Biochemist: Which surface of the target does this minibinder cover?

Structural biologist: A mostly helical face of a GIY-YIG nuclease family protein from Morganellaceae, where the binder's two helices meet both nonpolar and charged side chains. The structures and effects on binding are a model's predictions, presumably reasonable but not measured.

Biochemist: The target sequence is: MTQLTVKTHSSVTEAPTMTSLEMVDYINAIAKVSDDAKTIDELNWCLDSIEKLRQSLPDKYRPLCKAIFCHTNSMLSSRIAGETESENEEGIYVIEFDDGYVKIGMTGNFPHRLRVVANQTAAKVIRKEFIPCSNPSKVESMVHRHFCDVRGNGEFFKASFDDCLHIAKAWASKYSSGKPFPK

The starting binder, our first baseline, is: MEEEYTEEDLEELVNQIEKLSEKVIKSDSEEEYYEYQKKLKEHLKLGFKIAANLLIREAEEEQ

Modelled complex:
């Protein structure tokens, strides 16, 4: 006998929404904080507030809300990247997001790539790692193939950060020519 | 001196924002990235003004 507590069909007339004037007040508050935002906490407040506002606004405003969210998320990732020491060198990166996905890609400038990747998603960066290697295109291909069964959209994978990092390091080491030639 | 905005103004702004967002994603240098991000921020500020203007007008029409 199965438990039948699962909601099958619900005729919910409407979810509560803000009035237009309440939404205007909220928009103005977000705009003021967004213009002045300097800290990670302020940027996170903006992200949370924009998402709540998006849920209350008519559909015609959703593209604007998405754009504002992505811009704010890029600013947040910029602050996080500015706290990371990194050299301009080729390699593979592994980025964990708070939605349970991990992005695995290659770059010649990880701080720049981190900012760009954050602009492509509505999820927040939790952890990140860069692995220098001399053949990142091949390493990326091998790592993506390893996780193909858990691949989502694009280069995102439903796998643990530690597993992705372990496999990425293993392939980077295999294809690396980063060791100086001994003679 | 406040301007009145239309839904067509919102649609055009969103289109411009999407194009700028693509340029940010495709940027190859930090200089390009920050230049496009600055332009994008200015467009988003206008977006807040347009949204507020349209919502206020909608509230007035409901009364």
């Amino acid at each position: 006998m199965t438990q039948l507590t699962v909601k099958t069909h619900s005729s919910v007339t409407e979810a509560p929404t803000m009035t237009s004037l309440e939404m205007v007040d909220y928009i103005n508050a977000i705009a003021k904080v967004s213009d002045d935002a300097k800290t990670i906490d302020e940027l996170n407040w903006c992200l949370d507030s924009i998402e709540k506002l998006r849920q209350s606004l008519p559909d015609k405003y959703r593209p604007l809300c998405k754009a504002i969210f992505c811009h704010t998320n890029s600013m947040l990732s910029s602050r996080i990247a500015g706290e990371t020491e990194s050299e301009n060198e080729e390699g593979i990166y592994v980025i964990e997001f708070d939605d349970g996905y991990v992005k695995i890609g290659m770059t010649g400038n990880f701080p720049h790539r981190l900012r760009v990747v954050a602009n492509q998603t509505a999820a927040k960066v939790i952890r990140k790692e860069f692995i220098p290697c001399s053949n990142p295109s091949k390493v990326e291909s091998m790592v993506h193939r390893h996780f193909c069964d858990v691949r989502g959209n694009g280069e995102f994978f439903k796998a643990s950060f530690d597993d992705c990092l372990h496999i990425a390091k293993a392939w980077a080491s295999k294809y690396s020519s980063g060791k100086p030639f001994p003679k | 001196m406040e301007e009145e905005y239309t839904e067509e103004d919102l649609e055009e702004l969103v289109n411009q924002i999407e194009k700028l967002s693509e340029k940010v994603i495709k940027s190859d240098s930090e200089e390009e990235y920050y230049e496009y991000q600055k332009k994008l921020k200015e467009h988003l500020k206008l977006g807040f003004k347009i949204a507020a203007n349209l919502l206020i007008r909608e509230a007035e029409e409901e009364q």

Tell me whether the binder edits V24S, D28N, L40N and L54M leave binding better or worse.

Structural biologist: Worse, in the prediction. Binder Leu40 lies against target His71, which Asn40 only grazes, and binder positions 24 and 28 lose their faint contacts. Met54 still meets target Tyr61. The lost nonpolar packing may be the cost, though no edit is isolated.

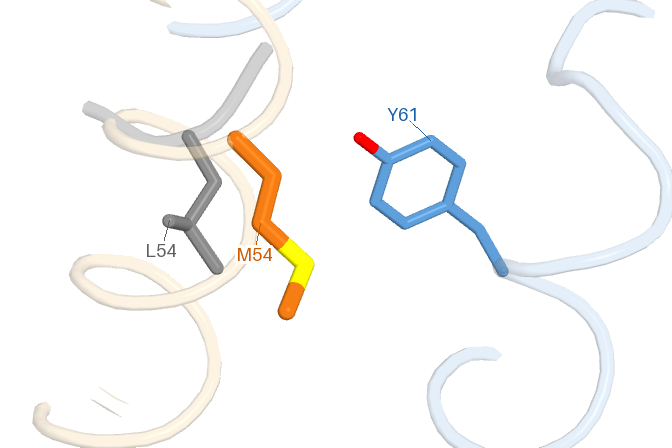
L54M beside target Tyr61, with the old side chain gray, the new one orange and target residues blue. In every panel, a dashed line is a polar contact in that particular model; a bond that most other predictions lack is treated as absent in the text.

Biochemist: Do L10W, D28Y, Y33M and L44Y favor or disfavor binding?

Structural biologist: They disfavor predicted binding. Trp10 and Tyr44 add hydrogen bonds to the target's Lys60 backbone and His71, and Tyr28 reaches target Arg151. But the pose shifts, and hydrogen bonds from binder Tyr33 to target Ser74 and from binder Gln37 to target His71 disappear. The larger rings may displace the binder.

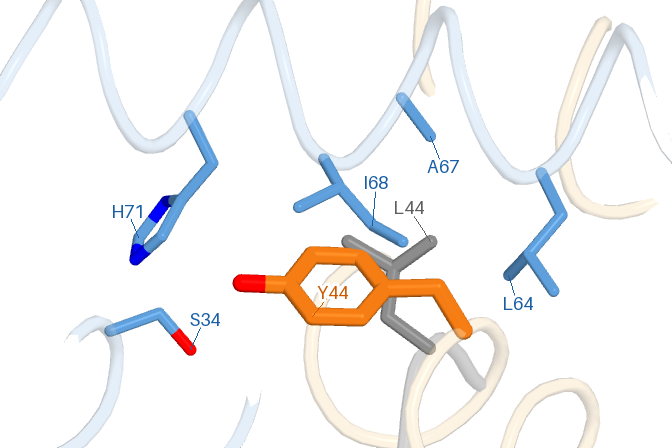
L44Y near target Ala67, Ile68 and His71, with the old binder laid onto the new pose.

Biochemist: Would the S21M design be preferred over the baseline?

Structural biologist: Yes, it is predicted to bind better and becomes the baseline. Ser21, in the binder's first helix, has no lasting contact, whereas methionine reaches target Ala67 and Cys70. Its long, flexible, nonpolar side chain probably fills space that serine leaves empty.

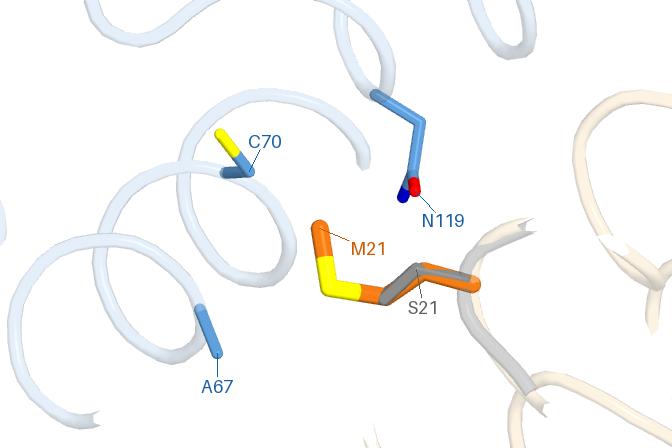
S21M with target Ala67, Cys70 and Asn119.

Biochemist: Is combining E7S, S29K, Y33F and E58L deleterious?

Structural biologist: Yes, severely so in the model. Binder Glu7 and Glu58 both form salt bridges with target Lys60; Ser7 offers only a hydrogen bond, and Leu58 leaves that lysine. Phe33 keeps its packing on target His112 and Arg115, while Lys29 has no stable partner. I suspect the lost charge pairs.

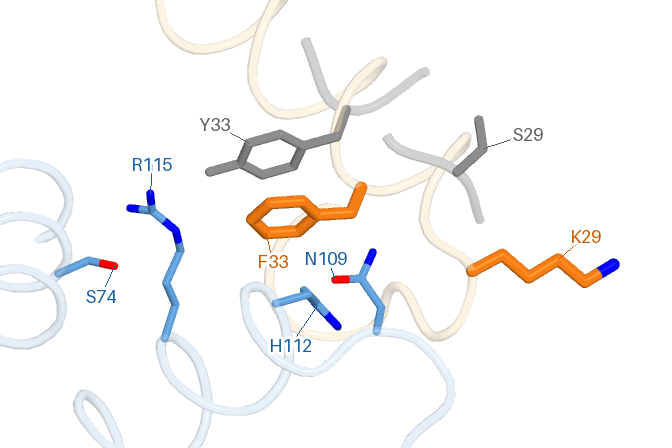
Y33F and S29K near target Ser74, His112 and Arg115.

Biochemist: Is binding better or worse with S29P, Y34R, F48Y and A59V?

Structural biologist: Far worse, by prediction, and the contacts don't explain it well. Tyr48 covers the same nonpolar patch as phenylalanine, Val59 meets target Ser20, and Pro29 and Arg34 lose only glancing contacts. Possibly target Arg115 repels Arg34, or the new hydroxyl is costly to bury.

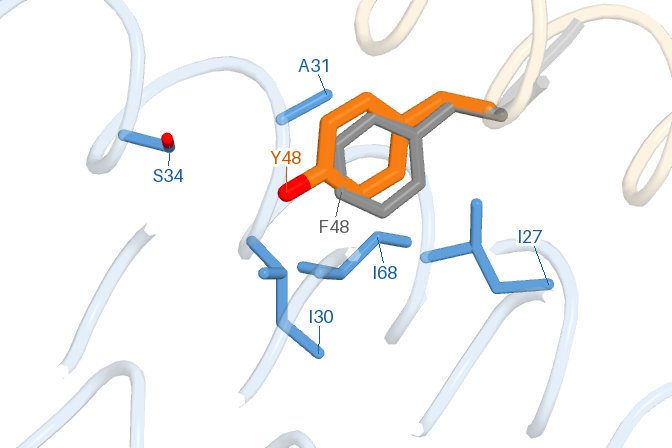
F48Y among target Ile27, Ile30, Ala31 and Ile68.

Biochemist: Comment on whether E7A, Y34R and A52L favor binding.

Structural biologist: They strongly disfavor it in the model. Leu52 extends its position's packing from target Val24 to Ile27, but Ala7 cannot pair with target Lys60, and Arg34 again puts a positive charge near target Arg115. The charge changes may outweigh the extra packing.

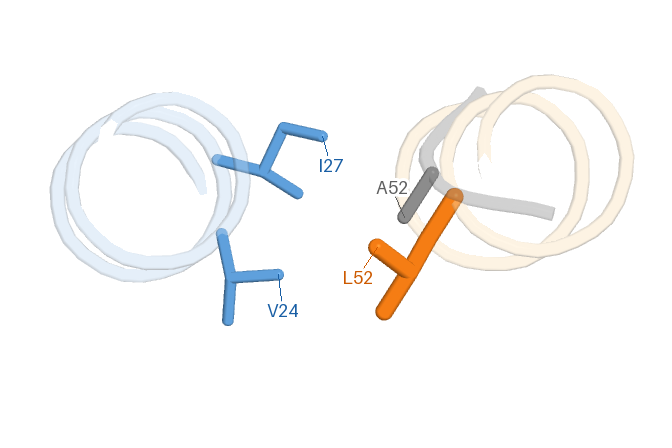
A52L beside target Val24 and Ile27.

Biochemist: Would E7Q alone be preferred?

Structural biologist: No, the baseline is predicted to bind better. Gln7 still rests against target Lys60 but forms no salt bridge. Since glutamine is about the size of glutamate, this points to the charge itself.

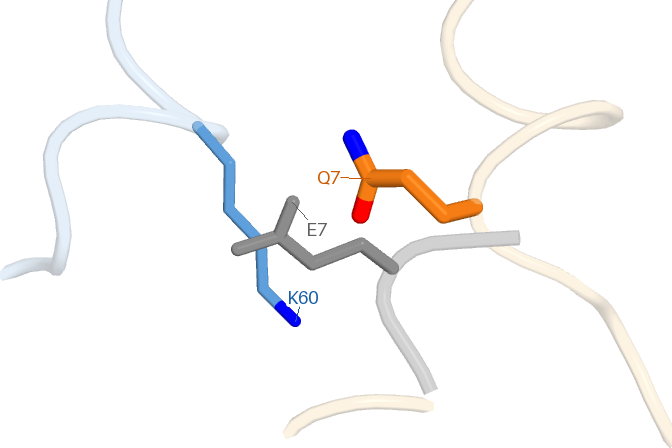
E7Q beside target Lys60.

Biochemist: Are M21I, K41M, L55I and E58R deleterious?

Structural biologist: Yes, predicted binding is far worse, and the binder cannot be placed reliably. In the baseline, Met21 meets target Ala67 and Cys70, Lys41 and Glu58 pair with target Asp35 and Lys60, and Leu55 nestles among target Met23, Val24, Leu57 and Tyr61. Disturbing any of these could matter.

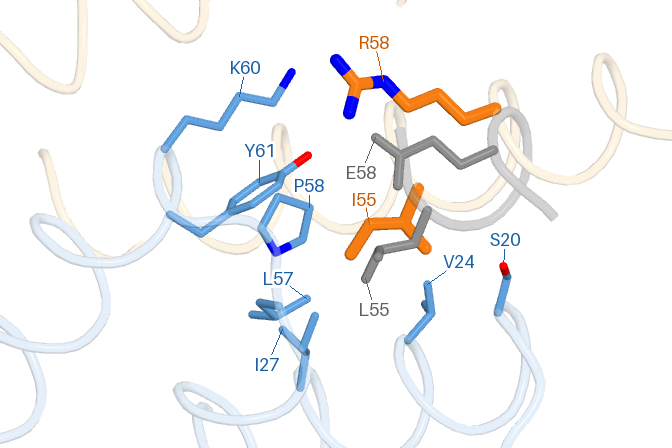
L55I and E58R with target Val24, Leu57, Lys60 and Tyr61.

Biochemist: Tell me whether I17L leaves binding better or worse.

Structural biologist: Neither; predicted binding is about equal, so the baseline stays. Binder Ile17 skims target Leu64 and Ala67, and leucine settles onto Ala67, apparently too small a change to register.

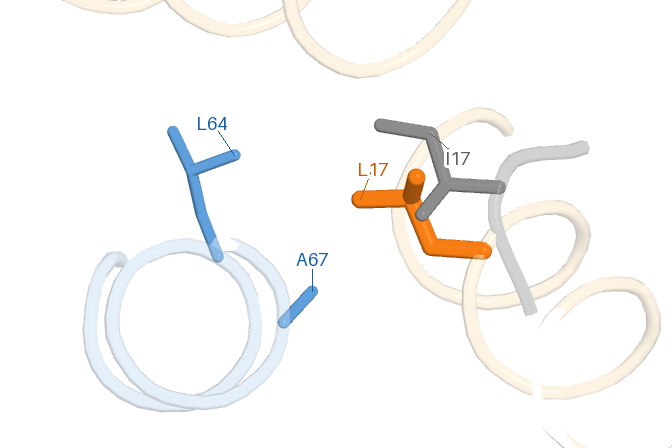
I17L beside target Leu64 and Ala67.

Biochemist: Do E7D, F48E and A52V favor or disfavor binding?

Structural biologist: They favor it in the prediction, and this design becomes the baseline. Asp7 preserves the salt bridge to target Lys60. Val52 packs against target Ile27 as well as Val24, perhaps making up for Glu48, which keeps target Ile27 and Ile68 but gives up Ile30 and Ala31. The contributions can't be separated.

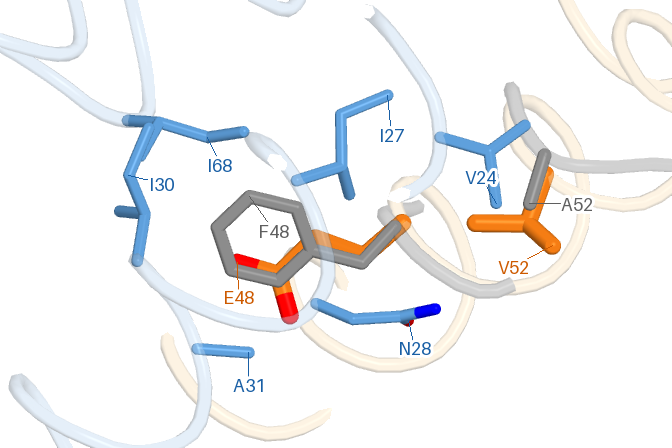
F48E and A52V near target Val24, Ile27 and Ile68.

Biochemist: Would a design with I17L, Y34D, K41Y and L44I be preferred?

Structural biologist: Yes, it is expected to bind better, and all four edits carry forward. Asp34 turns a hydrogen bond with target Arg115 into a salt bridge. Tyr41 trades a salt bridge with target Asp35 for a hydrogen bond and leans on target His71. Leu17 packs against target Leu64 and Ala67, while Ile44 keeps leucine's partners. I17L alone looks neutral on the earlier baseline, so the gain probably involves the others.

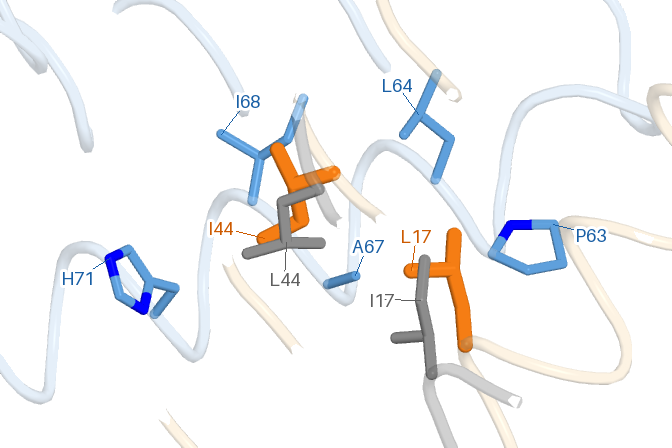
L44I and I17L near target Leu64, Ala67, Ile68 and His71.

Biochemist: Are I44S, E48D and E62Q deleterious?

Structural biologist: Yes, strongly, as modeled. Binder Ile44 fits against target Ala67, Ile68 and His71, whereas small, polar serine hardly reaches that patch, a likely cause. Asp48 still contacts target Ile27, and Gln62 loses the hydrogen bond to target Ser20.

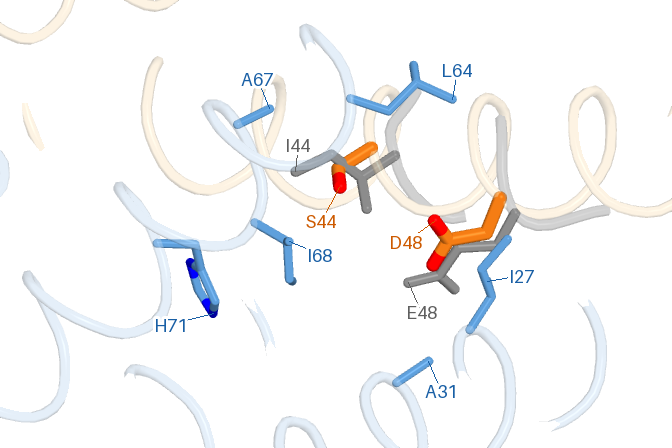
I44S and E48D near target Ile27, Ala67, Ile68 and His71.

Biochemist: Is binding better or worse with K19R, V24I and E62Q?

Structural biologist: Neither, by prediction, so the baseline stands. Binder position 19 stays off the target, and Ile24 sits more firmly on target Asn119. The hydrogen bond to target Ser20 goes again, suggesting that its loss is not the previous design's main problem.

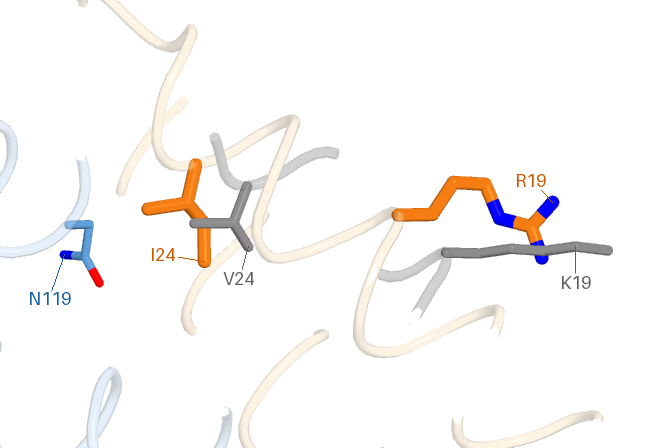
V24I and K19R with target Asn119.

Biochemist: Comment on whether N15K favors or disfavors binding.

Structural biologist: It does neither in the model and isn't kept. Neither asparagine nor lysine at this first-helix position holds a contact with the target.

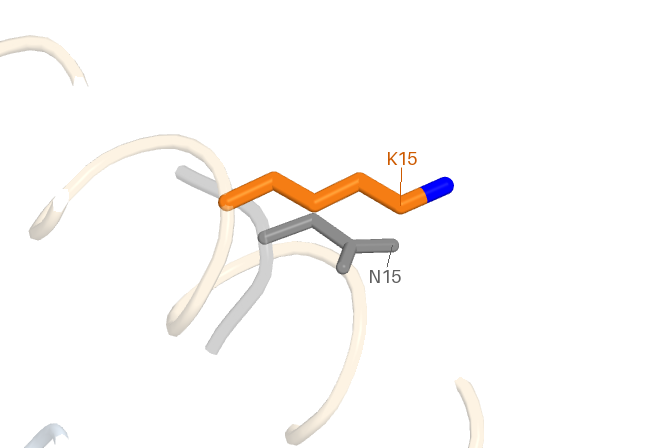
N15K, with no target residue close enough to draw.

Biochemist: Would K19R and V24I be preferred when joined by I56L?

Structural biologist: No; neither that design nor the baseline is predicted to bind better. Leu56 packs more closely on target Val24, but binder Ile24 only brushes target Asn119 and Arg19 has no partner. The baseline stays.

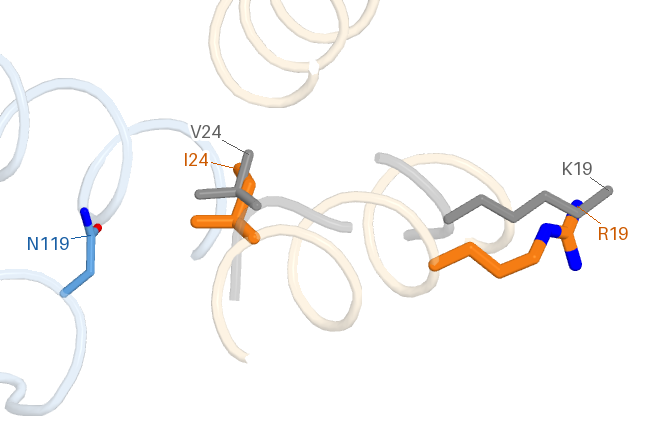
V24I and K19R shown with target Asn119.

Biochemist: Is E3F deleterious?

Structural biologist: No, it is computed to be neutral and isn't adopted. Position 3 lies in a binder loop, where neither side chain engages the target.

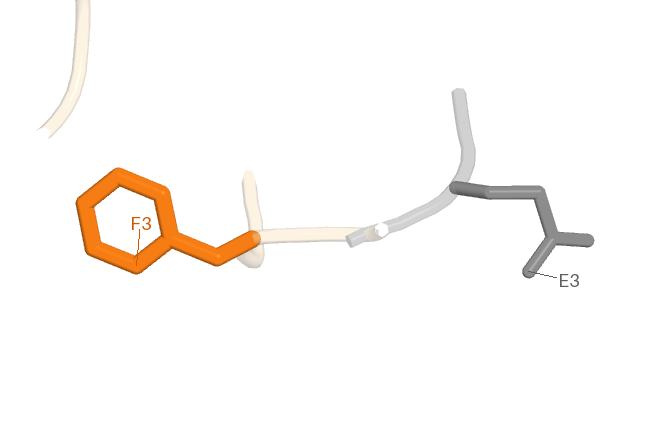
E3F, with the old binder laid onto the new pose and no target residue close enough to draw.

Biochemist: Tell me whether N15K, E42K and I56L leave binding better or worse.

Structural biologist: Predicted binding is about equal, and the baseline holds. Binder positions 15 and 42 remain out of contact. Leu56 again meets target Val24, while binder Met21 loses touch with target Cys70.

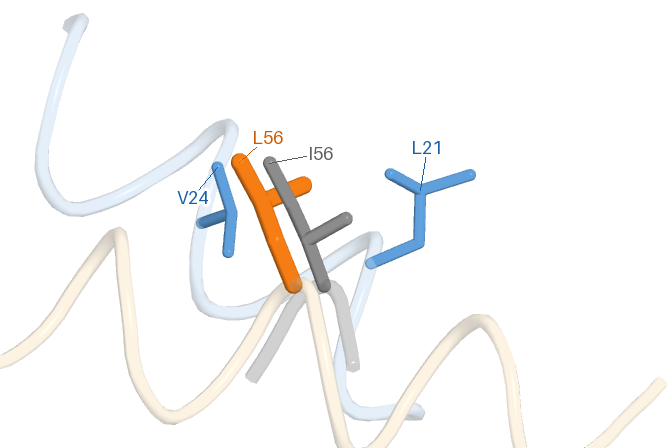
I56L near target Leu21 and Val24.

Biochemist: Do D7L, L55R and E62L favor or disfavor binding?

Structural biologist: They heavily disfavor predicted binding, leaving no trustworthy placement from which to read new contacts. The edits remove the acidic partners of target Lys60 and Ser20 and put a charge where binder Leu55 occupies a nonpolar pocket, where arginine would presumably be costly to bury.

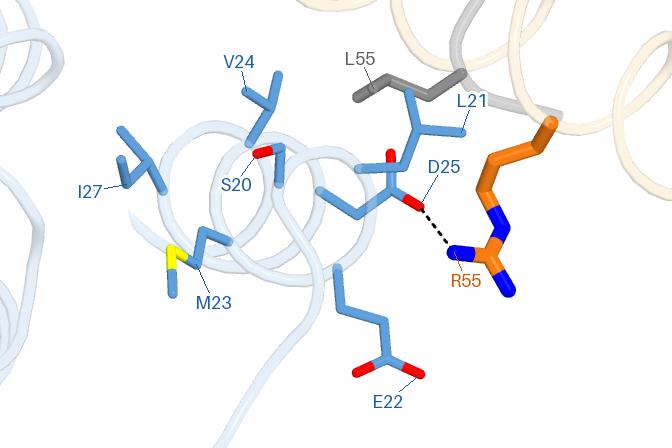
L55R with target Met23, Val24 and Ile27.

Biochemist: Which design is best overall?

Structural biologist: The one carrying E7D, I17L, S21M, Y34D, K41Y, L44I, F48E and A52V, which is predicted to bind far better than the start, with a confidently modeled interface.

Its sequence is: MEEEYTDEDLEELVNQLEKLMEKVIKSDSEEEYDEYQKKLYEHIKLGEKIAVNLLIREAEEEQ

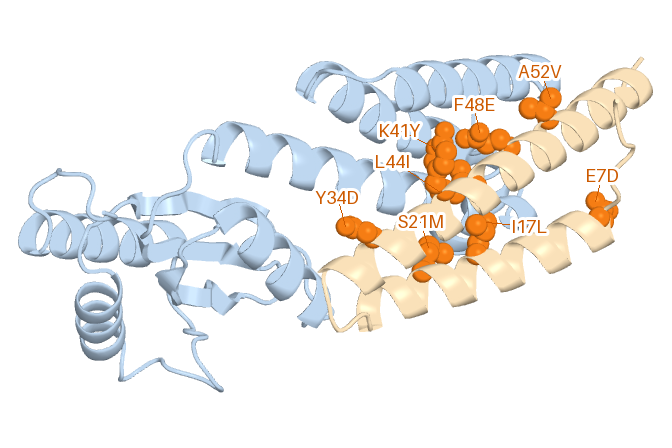
The final complex, with the target pale blue, the binder pale orange and side chains that differ from the start as orange spheres.

Biochemist: So what does this target want from a binder?

Structural biologist: The predictions favor nonpolar packing flanked by matched charges. Single edits give the clearest evidence: methionine at binder position 21, reaching target Ala67 and Cys70, and an acid at position 7, facing target Lys60.

Combined edits suggest the rest. The binder fares best with aliphatic side chains at 44, against target Ala67 and Ile68, and at 52 and 55, around target Val24: Ile44, Val52 and Leu55. Its Glu30 and Asp34 pair with target Arg115, its Tyr41 and Lys45 engage target Asp35, and its Tyr33 and Gln37 hydrogen-bond to target Ser74.

The predictions argue against neutralizing binder position 7 and, less directly, against arginine at 34, serine or tyrosine at 44, and replacing Leu55. Edits away from the interface, at 3, 15, 19 and 42, appear to offer little.